Redesigning a minibinder against an ASCH domain-containing protein

The surface that the binder covers on this ASCH domain-containing protein is mostly loop, with a little strand. It is rich in lysine and arginine, with a leucine and several aromatic side chains set among them. The binder is a 63-residue miniprotein.

Target sequence: MKALSIMQPWAWLIVNGHKAIENRNWRCHYRGPVLIHAGKKVDTWARADLWRGRHPVTGAPIALDLPDAFDRGGIVGEAEIVDCVERSDDPWFVGRFGIVLRNARPLPFRPCKGALGFFEPKFEEA

Starting binder sequence: GVDIDSDEDADEFLSMAFDYLEKNNLDSAYAEFEGVTFYVEKVYDPESEAPDGWYWKVERVNQ

The two are predicted to dock like this:
Amino acid sequence: MKALSIMQPWAWLIVNGHKAIENRNWRCHYRGPVLIHAGKKVDTWARADLWRGRHPVTGAPIALDLPDAFDRGGIVGEAEIVDCVERSDDPWFVGRFGIVLRNARPLPFRPCKGALGFFEPKFEEA
Amino acid sequence: GVDIDSDEDADEFLSMAFDYLEKNNLDSAYAEFEGVTFYVEKVYDPESEAPDGWYWKVERVNQ
């Protein structure tokens, strides 16, 4: 099964159903199931915004039940890629392309290395 | 090998690589990002639910 690596807190927002669009500067042609991999790097500005109750894209108030720490460097959930759009009124949409996700759900954290683009995760490395 | 995370710089790299392939009507190319060579290609995936059934595949060349 293919995985896509996403920085925190964006991966958490996706797998918990708060964000149904993943922003990329490239058009996604893949449709189907995808594992959500949380990268090692954290978007510290977005994390700070969320912790202060602000939407990191729109600046509007937003209240989420955030974890004390985000999982990093592994699989955190799954979703279904159903579309790729160049325009959207979704408050999470910004930039060139939005990968539209459905049926996102969290999975138990499973450490693995990430990769660029779509990749097949390799587990039990150590 | 260098551990490369999927961040804003990596996203821009992929954008430029994919745009290059499409602009020049190429199916694949080698491209370098942060000292690492990648093989970038257009691949058909039988598990895809889209009518065209393809996606961008990016593979690190062994280093």

The binder's first helix lies against target Asn25, Trp26 and Leu116. Its acidic N-terminal loop meets target Lys40 and Lys41, while a later loop and the third strand cover target His29 to Arg31. All structures and binding effects here are predicted by computation, not measured. Each candidate carries mutations in the template, meaning the best binder so far.

The first candidate is D3R/D5Q/F13W/W54S. Binder Asp3 pairs with target Lys40, Asp5 hydrogen-bonds to the backbone of target Lys40 and Lys41, and Phe13 and Trp54 rest on target Leu116 and His29 respectively. The modelled interface deteriorates sharply, and no reliable binding arrangement emerges. Losing negative charge beside lysines may contribute, though no mutation is isolated.

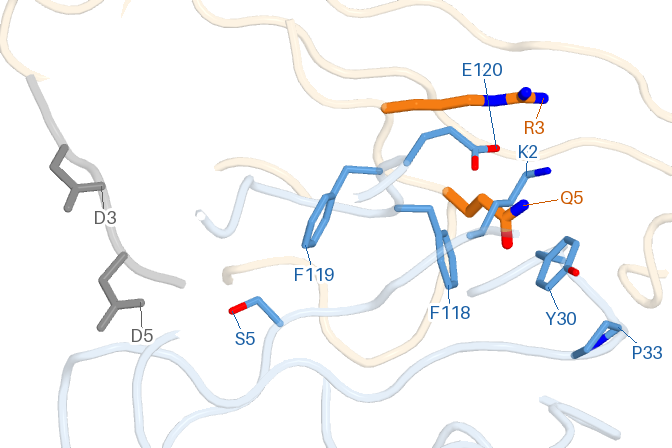
D5Q and D3R overlaid on the template's pose near target Lys2, Ser5 and Phe118, with old side chains gray, new ones orange and target residues blue. Here and below, any dashes link polar atoms that lie close in one sampled model; the description keeps to bonds found in a majority of the models.

In L14E/S15N/D19Y/W54Y, Trp54 changes along with three helix residues: Leu14 lies against target Trp26 and Leu116, Ser15 hydrogen-bonds to target Asn25 and Arg96, and Asp19 forms a salt bridge with that arginine. The modelled interface deteriorates badly, leaving the binder's position uncertain. A carboxylate in the hydrophobic site of Leu14 is one plausible cause.

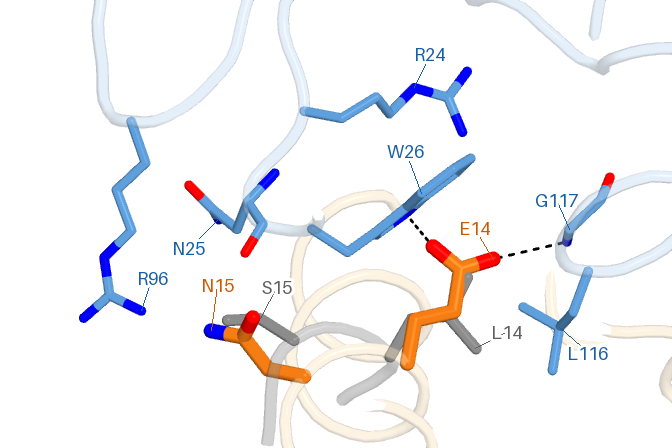
L14E and S15N with target Asn25, Trp26, Arg96 and Leu116.

D19H alone replaces the acidic partner of target Arg96. The modelled interface deteriorates severely, and the binder cannot be placed with confidence. Histidine is mostly neutral, so the charge pair probably helps anchor the helix.

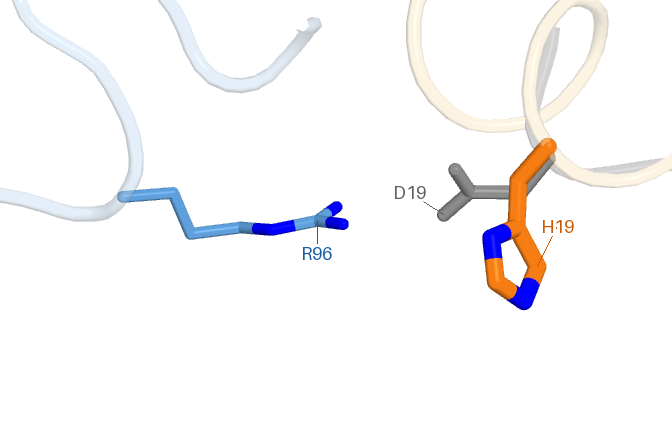
D19H overlaid on the template's pose beside target Arg96.

Next comes D11S/E49Q/A50E/W54A. Binder Asp11 lies against target Arg24 and hydrogen-bonds to target Asn25 and Trp26; Glu49 and Ala50 contact target Arg31, and Trp54 covers target His29. There is a large deterioration in the modelled interface. Ser11 keeps only a bond to target Asn25 and Gln49 lets go, although Glu50 stays on target Arg31 and Ala54 makes a backbone bond with target Tyr30. Thinning the Asp11 network may account for part of the loss.

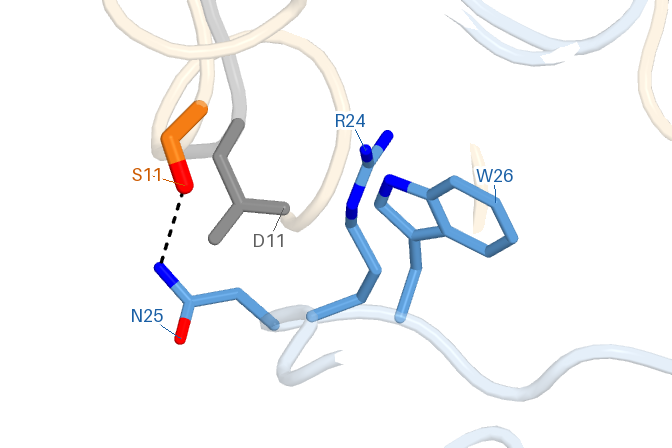
D11S with target Arg24, Asn25 and Trp26.

A10L/S15T/D45S/D52N alters Ala10 on target Leu116, Ser15 on target Asn25, the salt bridge from Asp45 to target Lys2, and Asp52, which grazes target His29. The modelled interface deteriorates greatly, with no dependable docking. Added bulk on the helix and lost negative charge are both suspects.

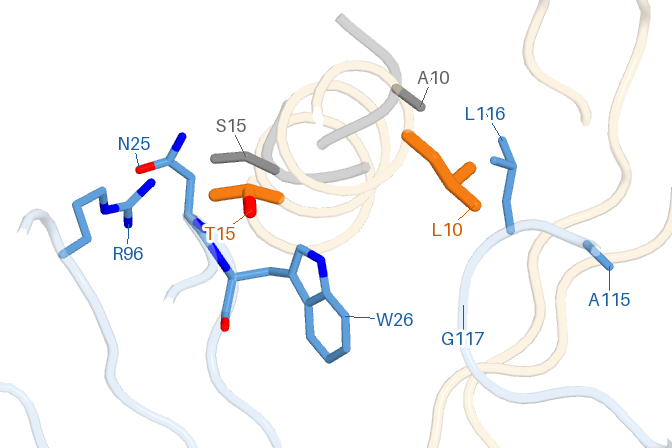
S15T and A10L overlaid on the template's pose near target Asn25, Trp26, Arg96 and Leu116.

S15E replaces the serine that links the backbone of target Asn25 to target Arg96. The modelled interface deteriorates markedly. Glu15 touches both residues and even forms a salt bridge with the arginine, but binder Asp5 and Asp7 lose contacts with target Lys41. The longer side chain may shift how the binder sits, at a cost the new charge pair cannot repay.

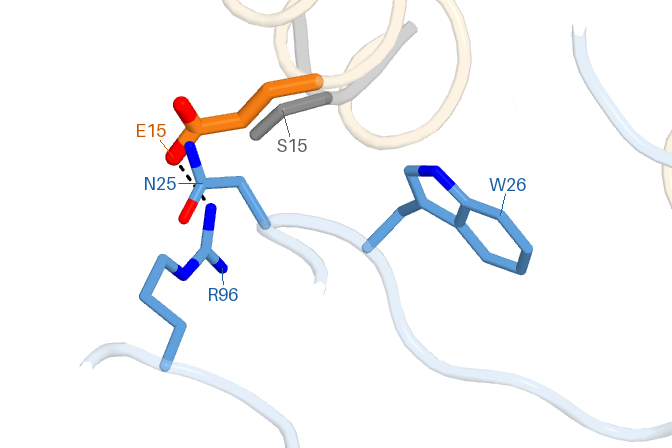
S15E with target Asn25, Trp26 and Arg96.

In D3S/D7L/F18M/Y55H, the original aspartates pair with target Lys40 and Lys41, Phe18 leans on target Trp26, and Tyr55 sits among target Lys2, Tyr30 and Phe118. The modelled interface deteriorates steeply, and no clear binding mode remains. Salt bridges and aromatic packing are disturbed together, so either could be responsible.

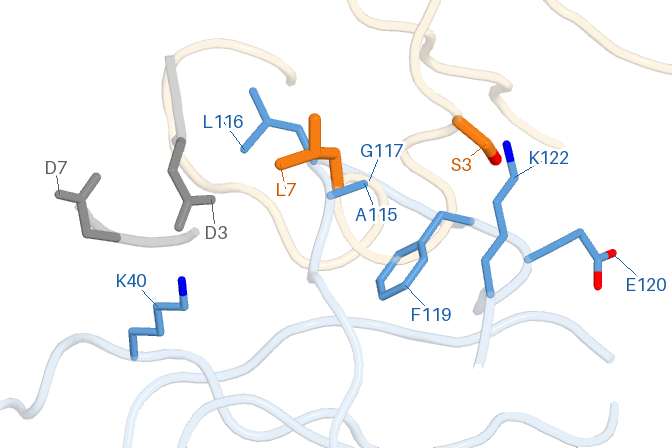
D7L and D3S overlaid on the template's pose near target Lys40, Leu116 and Lys122.

D5Y changes the aspartate lying along target Gly39, Lys40 and Lys41. The modelled interface holds about level, and the template stays. Tyr5 settles on target Gly114, Ala115 and Leu116, while binder Ile4, Ala10 and Leu14 lose their packing on that leucine. One set of contacts appears to be traded for another.

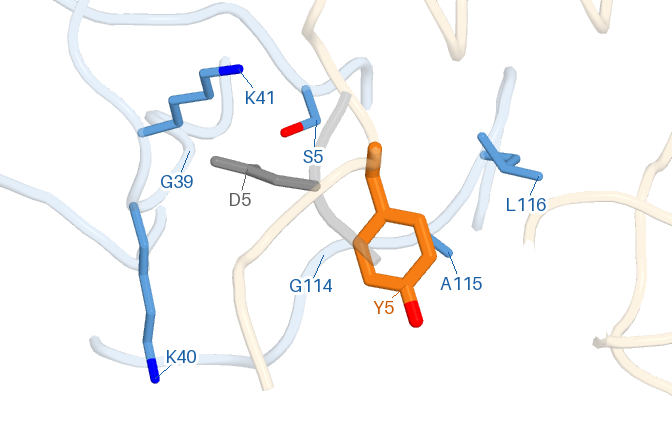
D5Y with target Gly39 to Lys41 and Gly114 to Leu116.

S15G removes the side chain that hydrogen-bonds to target Asn25 and Arg96. The modelled interface improves, and this candidate becomes the template. Gly15 only brushes target Asn25, Trp26 and Arg96. Elsewhere, target Tyr30 gains packing from binder Asp45 and a backbone bond with binder Trp54, while losing binder Tyr55. Glycine may let the binder settle differently, but the local contacts do not explain the gain.

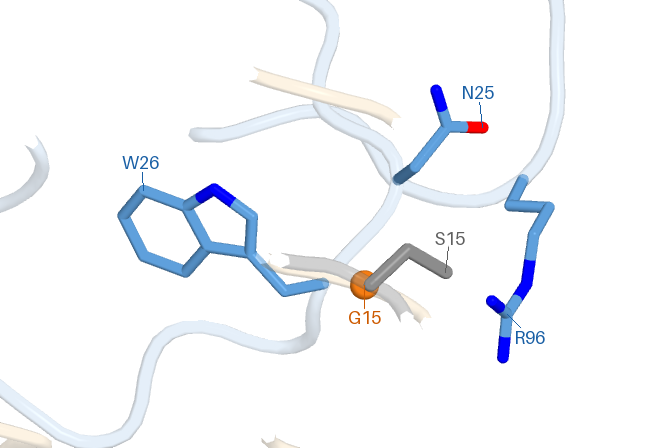
S15G with target Asn25, Trp26 and Arg96.

E8L/F13G/D45E/A50V involves Glu8, which skims target Met7, Phe13 on target Leu116, Asp45 on target Lys2 and Tyr30, and Ala50 on target Arg31. The modelled interface deteriorates heavily. Glu45 and Val50 keep their partners, whereas Leu8 and Gly13 make no lasting contact. Glycine at 13 strips cover from target Leu116 and may also loosen the helix.

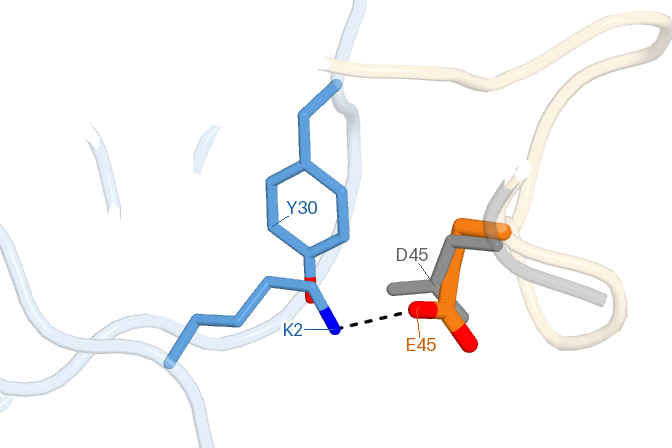
D45E with target Lys2 and Tyr30.

D5E/S6E/N25G/D45Q changes loop residues. Asp5 holds the backbone of target Lys40 and Lys41, Ser6 touches target Ser5, the binder's own Asn25 has no steady partner, and Asp45 meets target Lys2 and Tyr30. The modelled interface improves, and all four mutations join Gly15 in the template. Glu5 keeps the backbone bonds. Glu6 lies against target Ser5 and Leu116, pairs with target Arg24 and hydrogen-bonds to the backbone of target Gly117. Gln45 exchanges the salt bridge for a bond to the backbone of target Arg31, and binder Asp3 loses its pairing with target Lys40. The reach and charge of Glu6 offer an attractive explanation, but it is never tested alone.

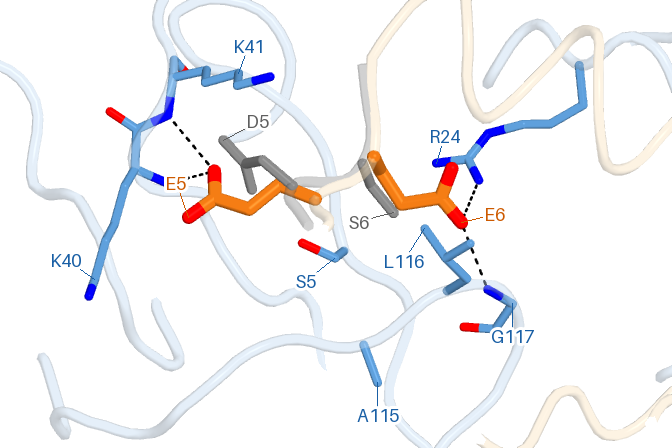
D5E and S6E with target Arg24, Lys40, Lys41, Leu116 and Gly117.

D3N/E5K/L14F/W54K follows. Asp3 now just grazes target Lys113, Glu5 holds the target's Lys40 loop, Leu14 contacts target Trp26 and Leu116, and Trp54 makes backbone bonds with target His29 and Tyr30. The modelled interface deteriorates drastically, without a credible bound arrangement. New lysines facing a basic surface and crowding at position 14 could each contribute.

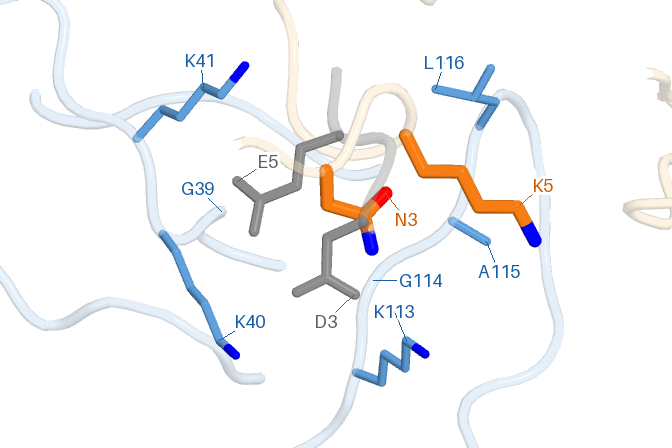
E5K and D3N overlaid on the template's pose near target Lys40, Lys41 and Lys113.

V2D/E5D/Q45D/V58A restores aspartate at Glu5, by target Lys40, and at Gln45, by target Tyr30 and Arg31. It also changes Val2, which has no stable contact, and Val58 on target Leu116. Here the modelled interface deteriorates strongly. Asp5 keeps the backbone bonds and Asp45 regains target Lys2, but Ala58 scarcely reaches the leucine. That lost packing may matter, as may the reversions.

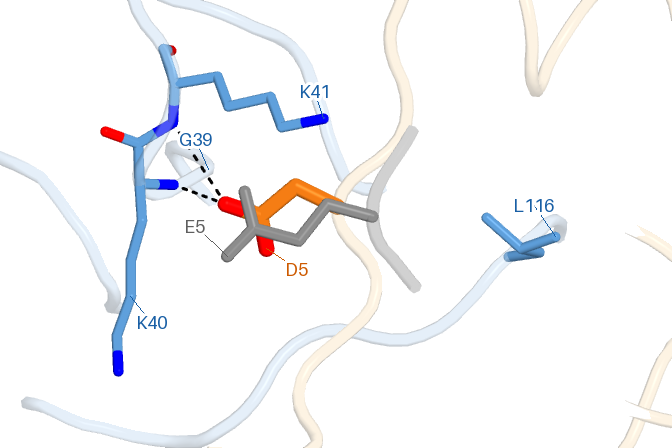
E5D with target Gly39, Lys40, Lys41 and Leu116.

G53S adds a side chain to a loop glycine in light contact with target His29. The modelled interface deteriorates, though less severely than with the previous candidate. Ser53 gains a hydrogen bond to the backbone of target Arg31, so the contacts do not explain the loss. Perhaps the loop prefers a conformation easier for glycine.

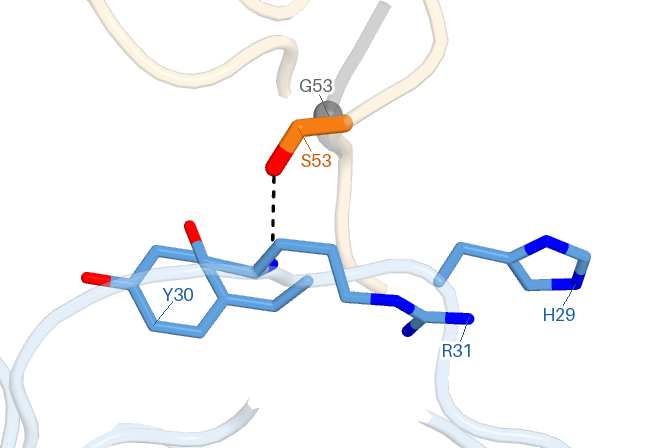
G53S with target His29, Tyr30 and Arg31.

E6Y/E8D/W54F/R60Q replaces Glu6, the partner of target Arg24 and Gly117, along with Glu8 near target Asp43, Trp54 on target His29 and Tyr30, and Arg60, which has no steady partner. The result is a major deterioration of the modelled interface. Tyr6 packs broadly and hydrogen-bonds to target Arg24, but lacks glutamate's salt bridge and backbone bond. Phe54 still touches target His29 but loses the backbone bonds, Asp8 stays near a like charge, and Gln60 remains free. Extra packing seemingly fails to replace the specific polar contacts.

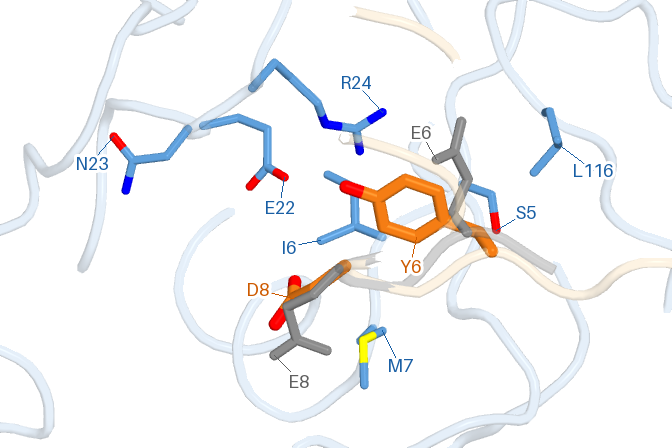
E6Y and E8D with target Ser5, Met7, Arg24 and Leu116.

V58W enlarges the strand valine resting on target Leu116. The modelled interface deteriorates sharply. Trp58 still touches the leucine, but binder Glu5 and Trp54 lose bonds to the backbone of target Lys41 and His29 respectively. The indole probably wedges the partners out of register.

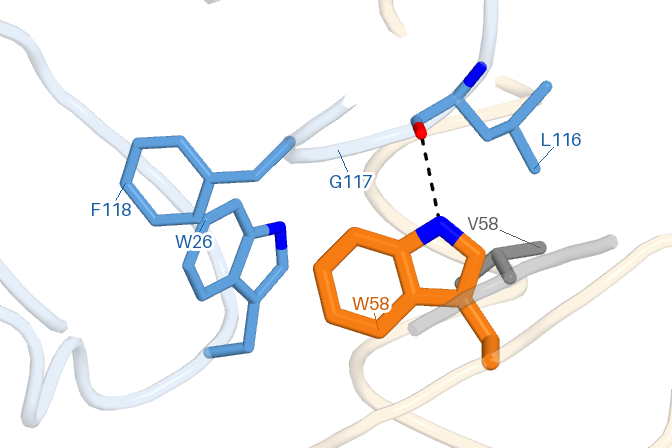
V58W with target Trp26, Leu116, Gly117 and Phe118.

L14Y changes the leucine nestled against target Trp26 and Leu116. The modelled interface deteriorates badly, and the binder finds no convincing position. This site likely has little room for a rigid ring with a polar tip.

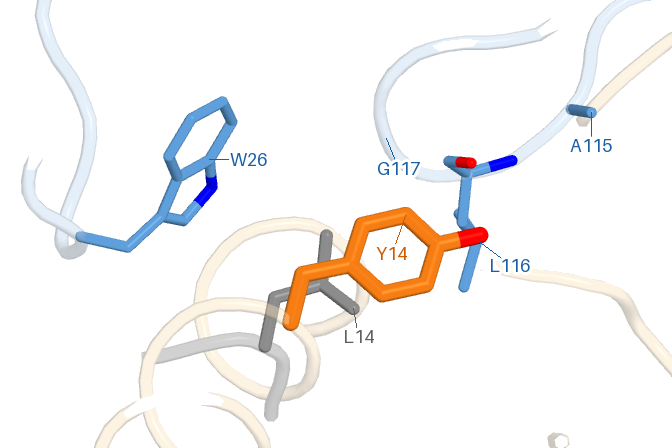
L14Y overlaid on the template's pose near target Trp26 and Leu116.

G15S puts serine back where glycine lightly touches target Asn25 and Trp26. The modelled interface is essentially unchanged, and the template keeps glycine. Ser15 recovers its hydrogen bonds to target Arg96 and the backbone of target Asn25. Glycine's earlier advantage therefore seems to depend on the surrounding sequence.

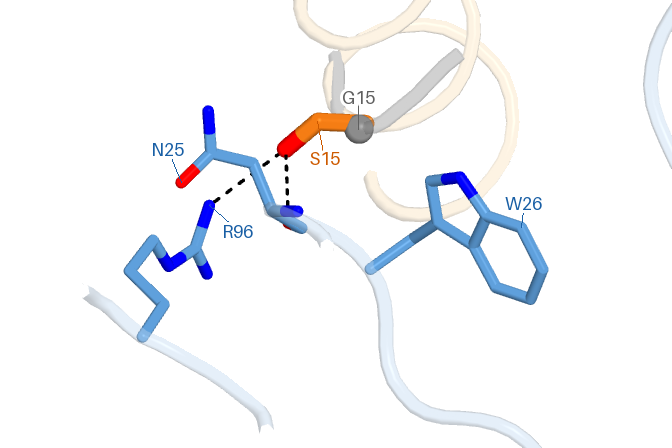
G15S with target Asn25, Trp26 and Arg96.

The best design overall is D5E/S6E/S15G/N25G/D45Q, whose modelled interface is confidently predicted and greatly improved over the start.

Final binder sequence: GVDIEEDEDADEFLGMAFDYLEKNGLDSAYAEFEGVTFYVEKVYQPESEAPDGWYWKVERVNQ

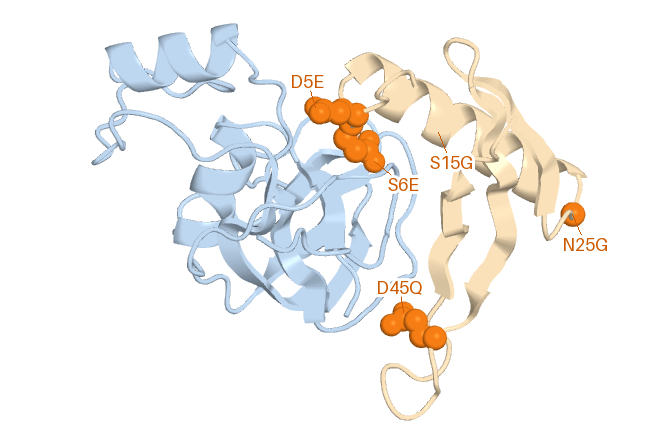
The final complex, with the target pale blue, the binder pale orange and side chains that differ from the start as orange spheres.

The predictions favor a closely fitted hydrophobic patch, with binder Ile4, Phe13, Leu14, Phe38 and Val58 around target Leu116, and binder Leu14 and Phe18 against target Trp26. Positions 14 and 58 are best left aliphatic and modest in size, since a large aromatic at either is enough to damage the modelled interface. Position 15 should stay as small as glycine or serine, and position 53 favors glycine over serine.

Around that patch, the predictions favor well-placed carboxylates: Glu6 at target Arg24, Asp7 at target Lys41, Asp11 at target Asn25 and Trp26, and Asp19 at target Arg96. Of these, only Asp19 is supported by a single mutation. Glu5 holds the target's lysine loop, though that position accepts tyrosine in the starting design. Gln45, Trp54 and Tyr55 cover target His29 to Arg31, and their individual shares remain unresolved. The changes to avoid are added bulk at the center, loss of the acid facing target Arg96 and, more tentatively, new positive charge. An extra salt bridge or hydrogen bond is no guarantee of better predicted binding if the side chain that makes it does not fit.